# Designing a minibinder against an actinomycete monooxygenase

This site asks a small helical protein to cover a chemically mixed surface, where strands offer backbone hydrogen-bonding groups and nonpolar patches among charged side chains. Burying nonpolar surface is generally favorable, but burying a polar group without a partner is costly. The target is the antibiotic biosynthesis monooxygenase from Actinomycetes, possibly a single domain of it, and the binder has 64 residues.

Target sequence: MSAQTRLTLVMVADVAREGVETFQRYEAAVLPLLERHDGRLERRLRTADGQAEVHIVSFGSRAGYDAYIADPERADHRTLLEGVALTQRLLEVIDVGESRSYSSSIP

Starting binder: QQGRFPFDFRRKTRRFEAAAREILRERQGRPPSREEVEERVAQFLLFNFGADAVEEYRRELRAQ

The predicted pose of the binder on its target:
Amino acid sequence: MSAQTRLTLVMVADVAREGVETFQRYEAAVLPLLERHDGRLERRLRTADGQAEVHIVSFGSRAGYDAYIADPERADHRTLLEGVALTQRLLEVIDVGESRSYSSSIP
Amino acid sequence: QQGRFPFDFRRKTRRFEAAAREILRERQGRPPSREEVEERVAQFLLFNFGADAVEEYRRELRAQ
């Protein structure tokens, strides 16, 4: 992974119905901290019932990601997660760049 | 690096395992395997508490 390439992650969360509001409160508190660490929320997607979310996040470097994970202000909110039934998957991904140019050979 | 791991680690990971089991059962329509639960807890710990927490969790699993 080159130092010039952004680190891109996909987070998939599933949260039980009774935890939806609390999880969203947690997100509102911690997602703004991304930009402190050269992080960007590229996409944030949620099911209509709020029980699943997909975030695409990028960082300028792994050091930024590590700093976000370790951010003391983020840590202040972690007790909210103890009160909800929540799972998360974290995928480190590569942008494969297969957005081909539209074909200019039209018959 | 990641020195702020919470006290009562085993109690918390048991709660995280119960939550993962509940959600995975609902999503899959069947009880999840222990390995499925452990992997989801590890991902949760990685993202929210960092790599040191994951390593501690895995150490505990090996000690059982």
């Amino acid at each position: 992974m080159s130092a010039q390439t952004r680190l891109t992650l996909v987070m998939v969360a599933d949260v039980a119905r009774e935890g939806v509001e609390t999880f969203q409160r947690y997100e509102a508190a911690v997602l703004p901290l991304l930009e402190r660490h050269d992080g960007r929320l590229e996409r944030r997607l949620r099911t209509a019932d709020g029980q699943a979310e997909v975030h695409i996040v990028s960082f300028g470097s792994r050091a930024g990601y590590d700093a976000y994970i370790a951010d003391p202000e983020r840590a202040d909110h972690r007790t909210l997660l103890e009160g909800v039934a929540l799972t998360q998957r974290l995928l480190e991904v590569i942008d494969v760049g297969e957005s081909r140019s539209y074909s200019s050979s039209i018959p | 690096q990641q020195g702020r791991f919470p006290f009562d680690f085993r109690r918390k990971t048991r709660r995280f395992e119960a939550a993962a089991r509940e959600i995975l059962r609902e999503r899959q329509g069947r009880p999840p395997s222990r390995e499925e639960v452990e992997e989801r807890v590890a991902q949760f710990l990685l993202f929210n508490f960092g790599a040191d927490a994951v390593e501690e969790y895995r150490r505990e699993l090996r000690a059982q």

All structures and binding changes here are a computational model's predictions, with nothing measured. Each trial makes replacements in the parent, the best binder so far, and is compared with it.

## 1. Gln2Leu/Phe44Met/Phe49His

The binder's Gln2, in a loop, has no steady target contact. In helix 2, Phe44 rests against target Leu81, Leu86 and Gln88, and Phe49 against target Arg78. Predicted binding is reduced.

Leu2 remains free, Met44 lies on target Thr87 and Gln88, and His49 adds a hydrogen bond to Arg78. The lost leucine contacts may matter, as may a broken salt bridge between binder Lys12 and target Glu82, but no replacement is isolated.

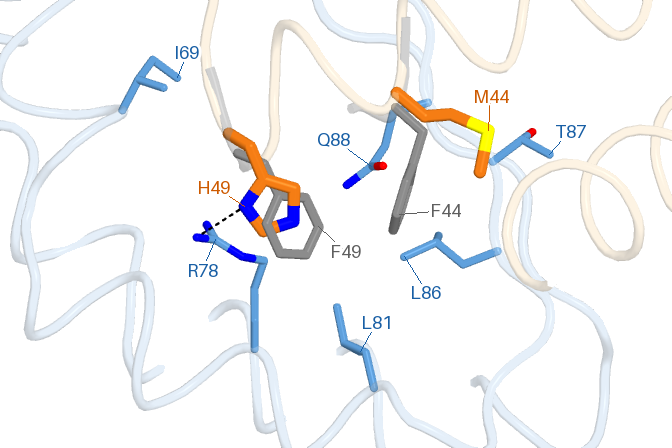
Phe44Met and Phe49His, with old side chains in gray, new ones in orange, and target residues including Arg78, Leu86 and Gln88 in blue. Only one of the repeated predictions is pictured each time, with dashes for its possible hydrogen bonds; only those that persist from model to model count as bonds in the text.

## 2. Ala19Ser

Ala19, in helix 1, sits against target Ala85. The variant is expected to be a stronger binder and becomes the parent.

Ser19 keeps that contact and forms no new hydrogen bond. Binder Phe47 now reaches target Ile69 and binder Asn48 leans on target Arg78, while contacts with target Leu81 and Tyr26 disappear. A subtle repositioning may be responsible, though the contacts offer no clear explanation.

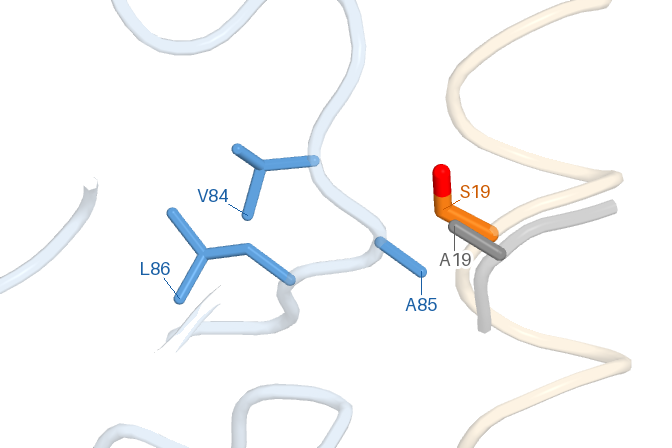
Ala19Ser beside target Val84, Ala85 and Leu86.

## 3. Ile23His

Ile23, in helix 1, nestles among target Asp14, Val15, Ala16, Ala85 and Thr87. With histidine here, predicted affinity is much lower.

The complex no longer has a reliable modelled arrangement. A flat, polar ring probably fits poorly into a space suited to a branched aliphatic side chain.

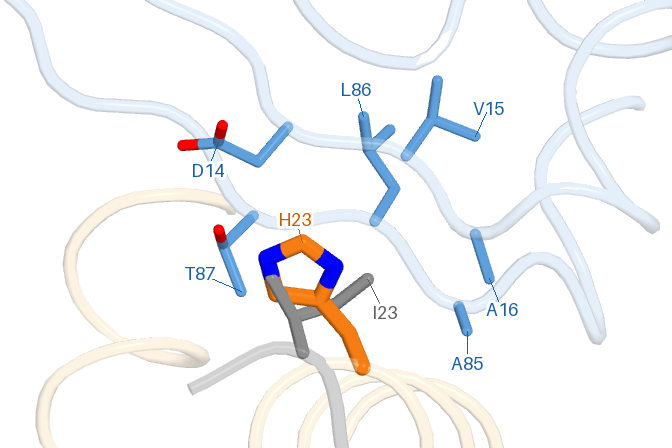
Ile23His among target Asp14, Val15, Ala16, Ala85 and Thr87.

## 4. Glu26Arg

Glu26, in helix 1, only grazes target Gln51. Reversing its charge is predicted to diminish binding sharply.

Arg26 brushes target Ala16 and finds no bonding partner, while binder Ile23 adds a contact with target Leu86. These small changes do not account for so large a loss.

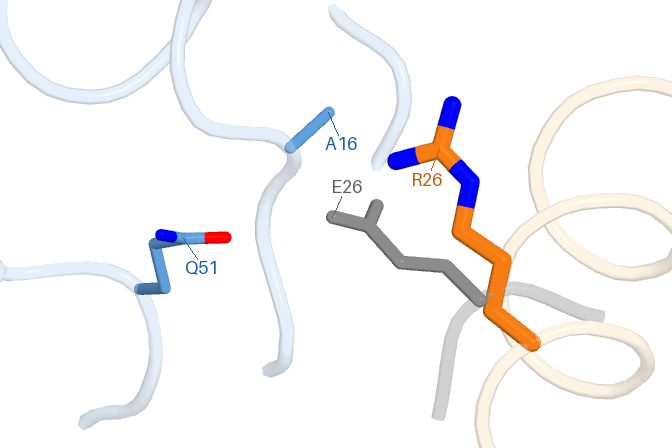
Glu26Arg near target Ala16 and Gln51.

## 5. Arg40Gln

Arg40, in helix 2, hydrogen-bonds to target Thr87 and lies against both it and target Arg89, despite the latter's like charge. The variant is expected to be a weaker binder.

Gln40 only skims target Thr87, Gln88 and Arg89. In this parent, relieving the repulsion apparently fails to repay the lost hydrogen bond and packing.

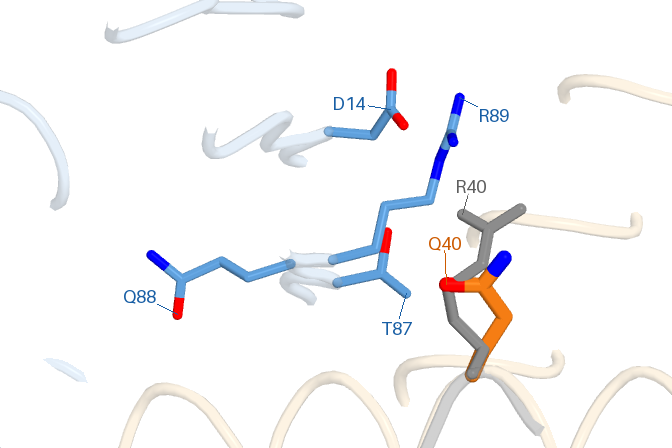
Arg40Gln beside target Thr87, Gln88 and Arg89.

## 6. Glu22Val

Glu22, in helix 1, sits close to the similarly charged target Glu18. Predicted affinity is lower with valine.

Val22 removes the repulsion but makes only a glancing contact with target Ala85. Valine's low helix propensity may outweigh any electrostatic benefit.

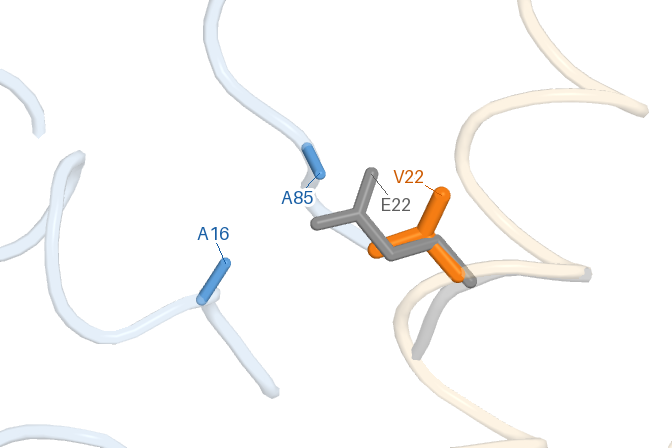
Glu22Val near target Ala16 and Ala85.

## 7. Glu26Arg/Arg27Asn/Arg40Gln

In the parent, Glu26 grazes target Gln51, neighboring Arg27 forms a salt bridge with target Asp14, and Arg40 bonds to target Thr87. Predicted binding is greatly reduced.

Arg26 now hydrogen-bonds to Gln51, Asn27 holds Asp14 through a neutral hydrogen bond, and Gln40 makes little contact. Two of these replacements already lose alone, so the cost of giving up the salt bridge is unknown.

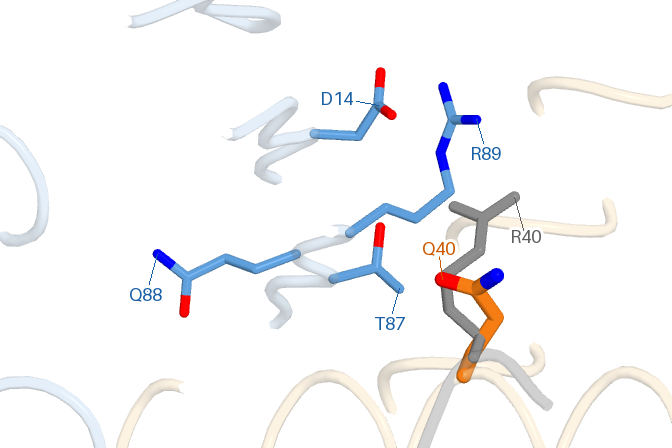
Arg40Gln, one of this trial's replacements, with target Thr87, Gln88 and Arg89.

## 8. Arg15Ser/Glu22Trp/Arg40Asp

Arg15, in helix 1, lightly touches the target loop from Glu82 to Val84. Glu22 is near target Glu18, and Arg40 engages target Thr87 and Arg89. Together, the replacements are predicted to diminish binding severely.

Ser15 has no steady contact, and Trp22 merely brushes target Ala16 and Ala85. Asp40 rests on Thr87 without pairing with Arg89. The design seems to give up interactions for little in return.

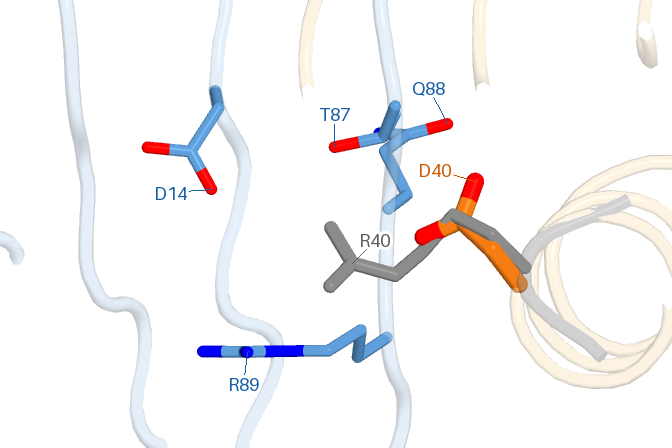
Arg40Asp alongside target Thr87, Gln88 and Arg89.

## 9. Ile23Ala/Phe47Arg/Asn48His

Ile23 fills the space by target Val15 and Ala85. In helix 2, Phe47 contacts target Met11, Ile69, Gln88 and Leu90 and has a backbone hydrogen bond with target Arg74, while Asn48 bonds to target Arg78 and Gln88. This variant is expected to be a far weaker binder.

No dependable binding geometry emerges. Shrinking one nonpolar anchor and charging another, close to target arginines, plausibly undermines both helices' contacts.

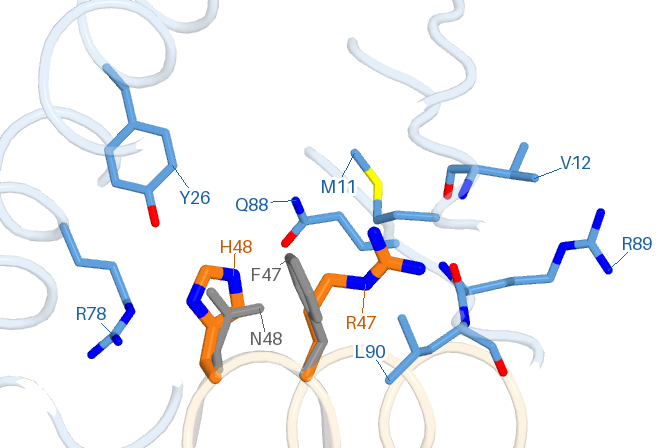
Phe47Arg and Asn48His, overlaid on the parent's pose, near target Met11, Arg78, Gln88 and Leu90.

## 10. Glu26Asn/Arg27Met/Asn48Glu

Glu26 lies at the edge of target Gln51, Arg27 pairs with target Asp14, and Asn48 hydrogen-bonds to target Arg78 and Gln88. Predicted affinity is substantially lower.

Asn26 has no steady partner, Met27 simply rests on Asp14, and Glu48 forms salt bridges with target Arg74 and Arg78. The new ion pairs apparently cannot offset the losses, which include binder Gln43's hydrogen bond to the target Leu90 backbone.

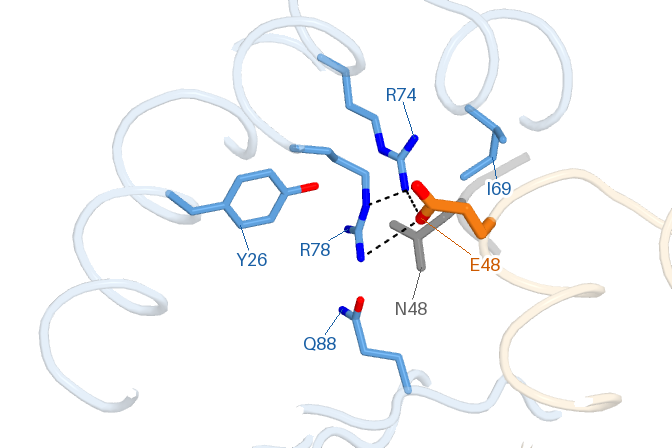
Asn48Glu with target Arg74, Arg78 and Gln88.

## 11. Glu26Leu

This replacement puts a nonpolar side chain where Glu26 faintly touches target Gln51. Predicted binding is markedly reduced.

Leu26 makes no lasting target contact. The glutamate may help the binder's own fold or charge balance in this parent, but the interface does not show why it matters.

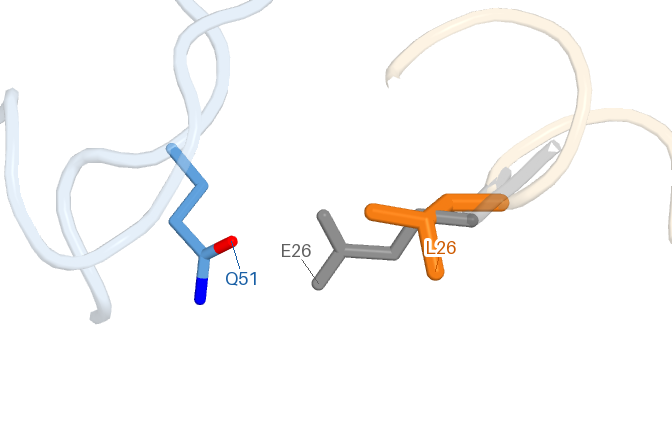
Glu26Leu near target Gln51.

## 12. Ile23Phe

Ile23, enclosed by target Asp14, Val15, Ala16, Ala85 and Thr87, gives way to a larger hydrophobic residue. The change is predicted to diminish binding drastically.

As with histidine, the binder cannot be placed with confidence. Since a nonpolar ring also fails, size and shape probably matter here as well as hydrophobicity.

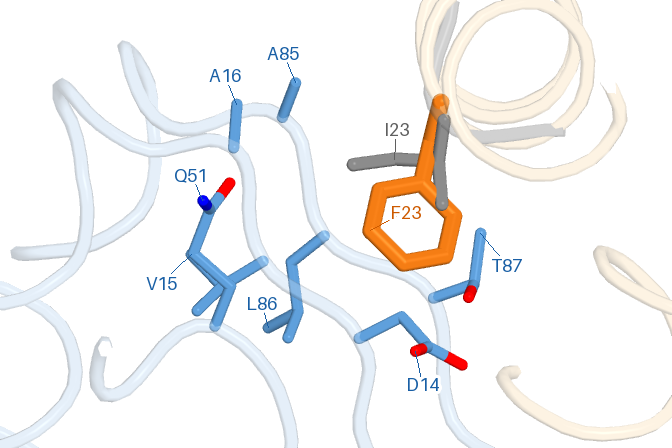
Ile23Phe, superimposed on the parent's pose, among target Asp14, Val15, Ala85 and Thr87.

## 13. Glu22Phe/Ile23Tyr/Leu46Glu

Glu22 neighbors target Glu18, and Ile23 sits against target Val15 and Ala85. Leu46, in helix 2, skims target Tyr65, Ile69 and Leu90. Predicted affinity is far lower.

The model settles on no trustworthy complex. Another ring at position 23 is the likeliest cause, given the single replacements there, though the other two may contribute.

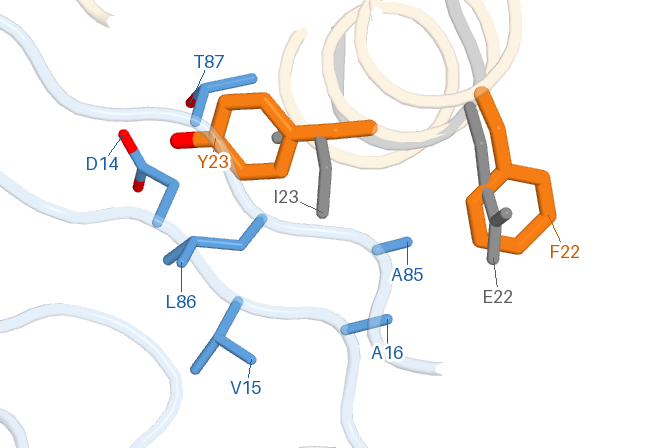
Glu22Phe and Ile23Tyr, laid over the parent's pose, near target Val15, Ala16, Ala85 and Thr87.

## 14. Phe44Leu

In the current parent, Phe44 covers target Leu86 and Gln88. The leucine variant is expected to be a weaker binder.

Leu44 keeps both contacts and adds target Thr87. It may cover the strand less well than the ring does, while offering no side-chain hydrogen bonds in exchange.

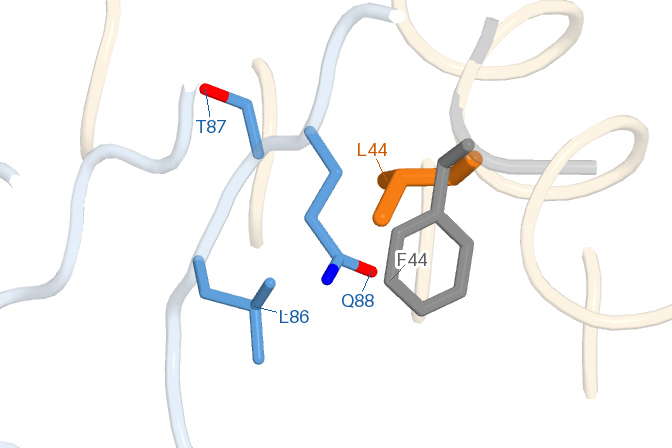
Phe44Leu against target Leu86, Thr87 and Gln88.

## 15. Arg40Gln/Phe44Asn/Asn48Gln

These positions run along one face of helix 2. Arg40 engages target Thr87 and Arg89, Phe44 covers target Leu86 and Gln88, and Asn48 bonds to target Arg78 and Gln88. Predicted binding is improved, and all three replacements pass into the new parent.

Gln40 rests on Thr87 and hydrogen-bonds to the Gln88 backbone, while Asn44 bonds to the backbone of Leu86 and Gln88. Gln48 still engages Gln88 and Arg78 and adds a backbone hydrogen bond with target Arg74. Amides can both donate and accept hydrogen bonds, which suits an exposed strand edge. Because Arg40Gln loses alone, the gain probably depends on its companions.

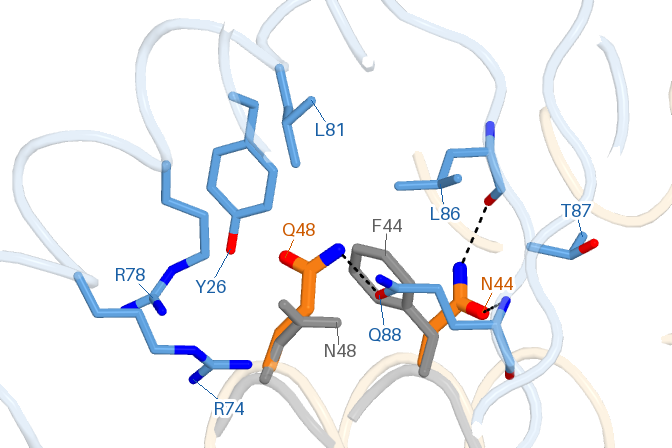
Phe44Asn and Asn48Gln with target Arg74, Arg78, Leu86 and Gln88.

## 16. Lys12Glu/Glu26Arg/Phe47Val

Lys12, in helix 1, forms a salt bridge with target Glu82, and Glu26 now has no steady target contact. Phe47 lies on target Met11, Ile69, Gln88 and Leu90. The combination is predicted to boost binding and is carried forward.

Glu12 loses the salt bridge, while Arg26 hydrogen-bonds to target Gln51. Val47 trades Ile69 for target Arg89 and keeps its other contacts, and binder Ser19 gains a hydrogen bond to the target Leu86 backbone. The smaller valine may let the binder settle against the strand. No replacement can be credited separately, and Arg26 loses heavily in an earlier parent.

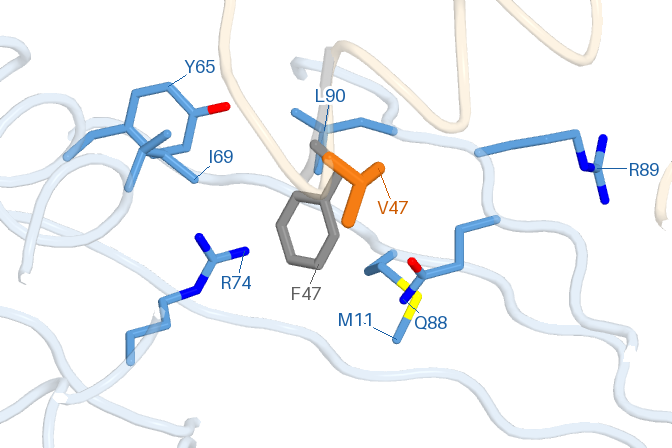
Phe47Val among target Met11, Ile69, Gln88, Arg89 and Leu90.

## What this target wants from a binder

The best design overall comes from trial 16 and is expected to be a much stronger binder than the start, with a confidently modelled interface. It carries Lys12Glu/Ala19Ser/Glu26Arg/Arg40Gln/Phe44Asn/Phe47Val/Asn48Gln.

Final binder: QQGRFPFDFRRETRRFEASAREILRRRQGRPPSREEVEEQVAQNLLVQFGADAVEEYRRELRAQ

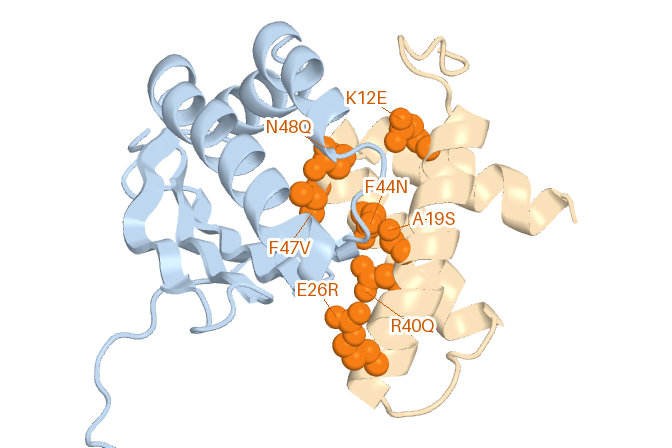
The final complex, with the target in pale blue, the binder in pale orange and side chains that differ from the start as orange spheres.

On helix 1, the predictions favor isoleucine at position 23 and a small serine at 19, both against the target loop at Ala85. They also favor keeping Arg27 paired with target Asp14, although it is never replaced alone.

On helix 2, they favor a set of neutral amides at 40, 44 and 48, with Gln43, bonding along the target strand from Leu86 to Leu90. Position 47 suits a nonpolar side chain against target Met11 and Leu90, and Phe49 stays against target Arg78.

The predictions argue against rings at 23, nonpolar replacements at 22 or 26, and relying on new salt bridges to make up for lost contacts. Gln40 and Arg26 are favored only in combination with other changes, so neither should be adopted on its own.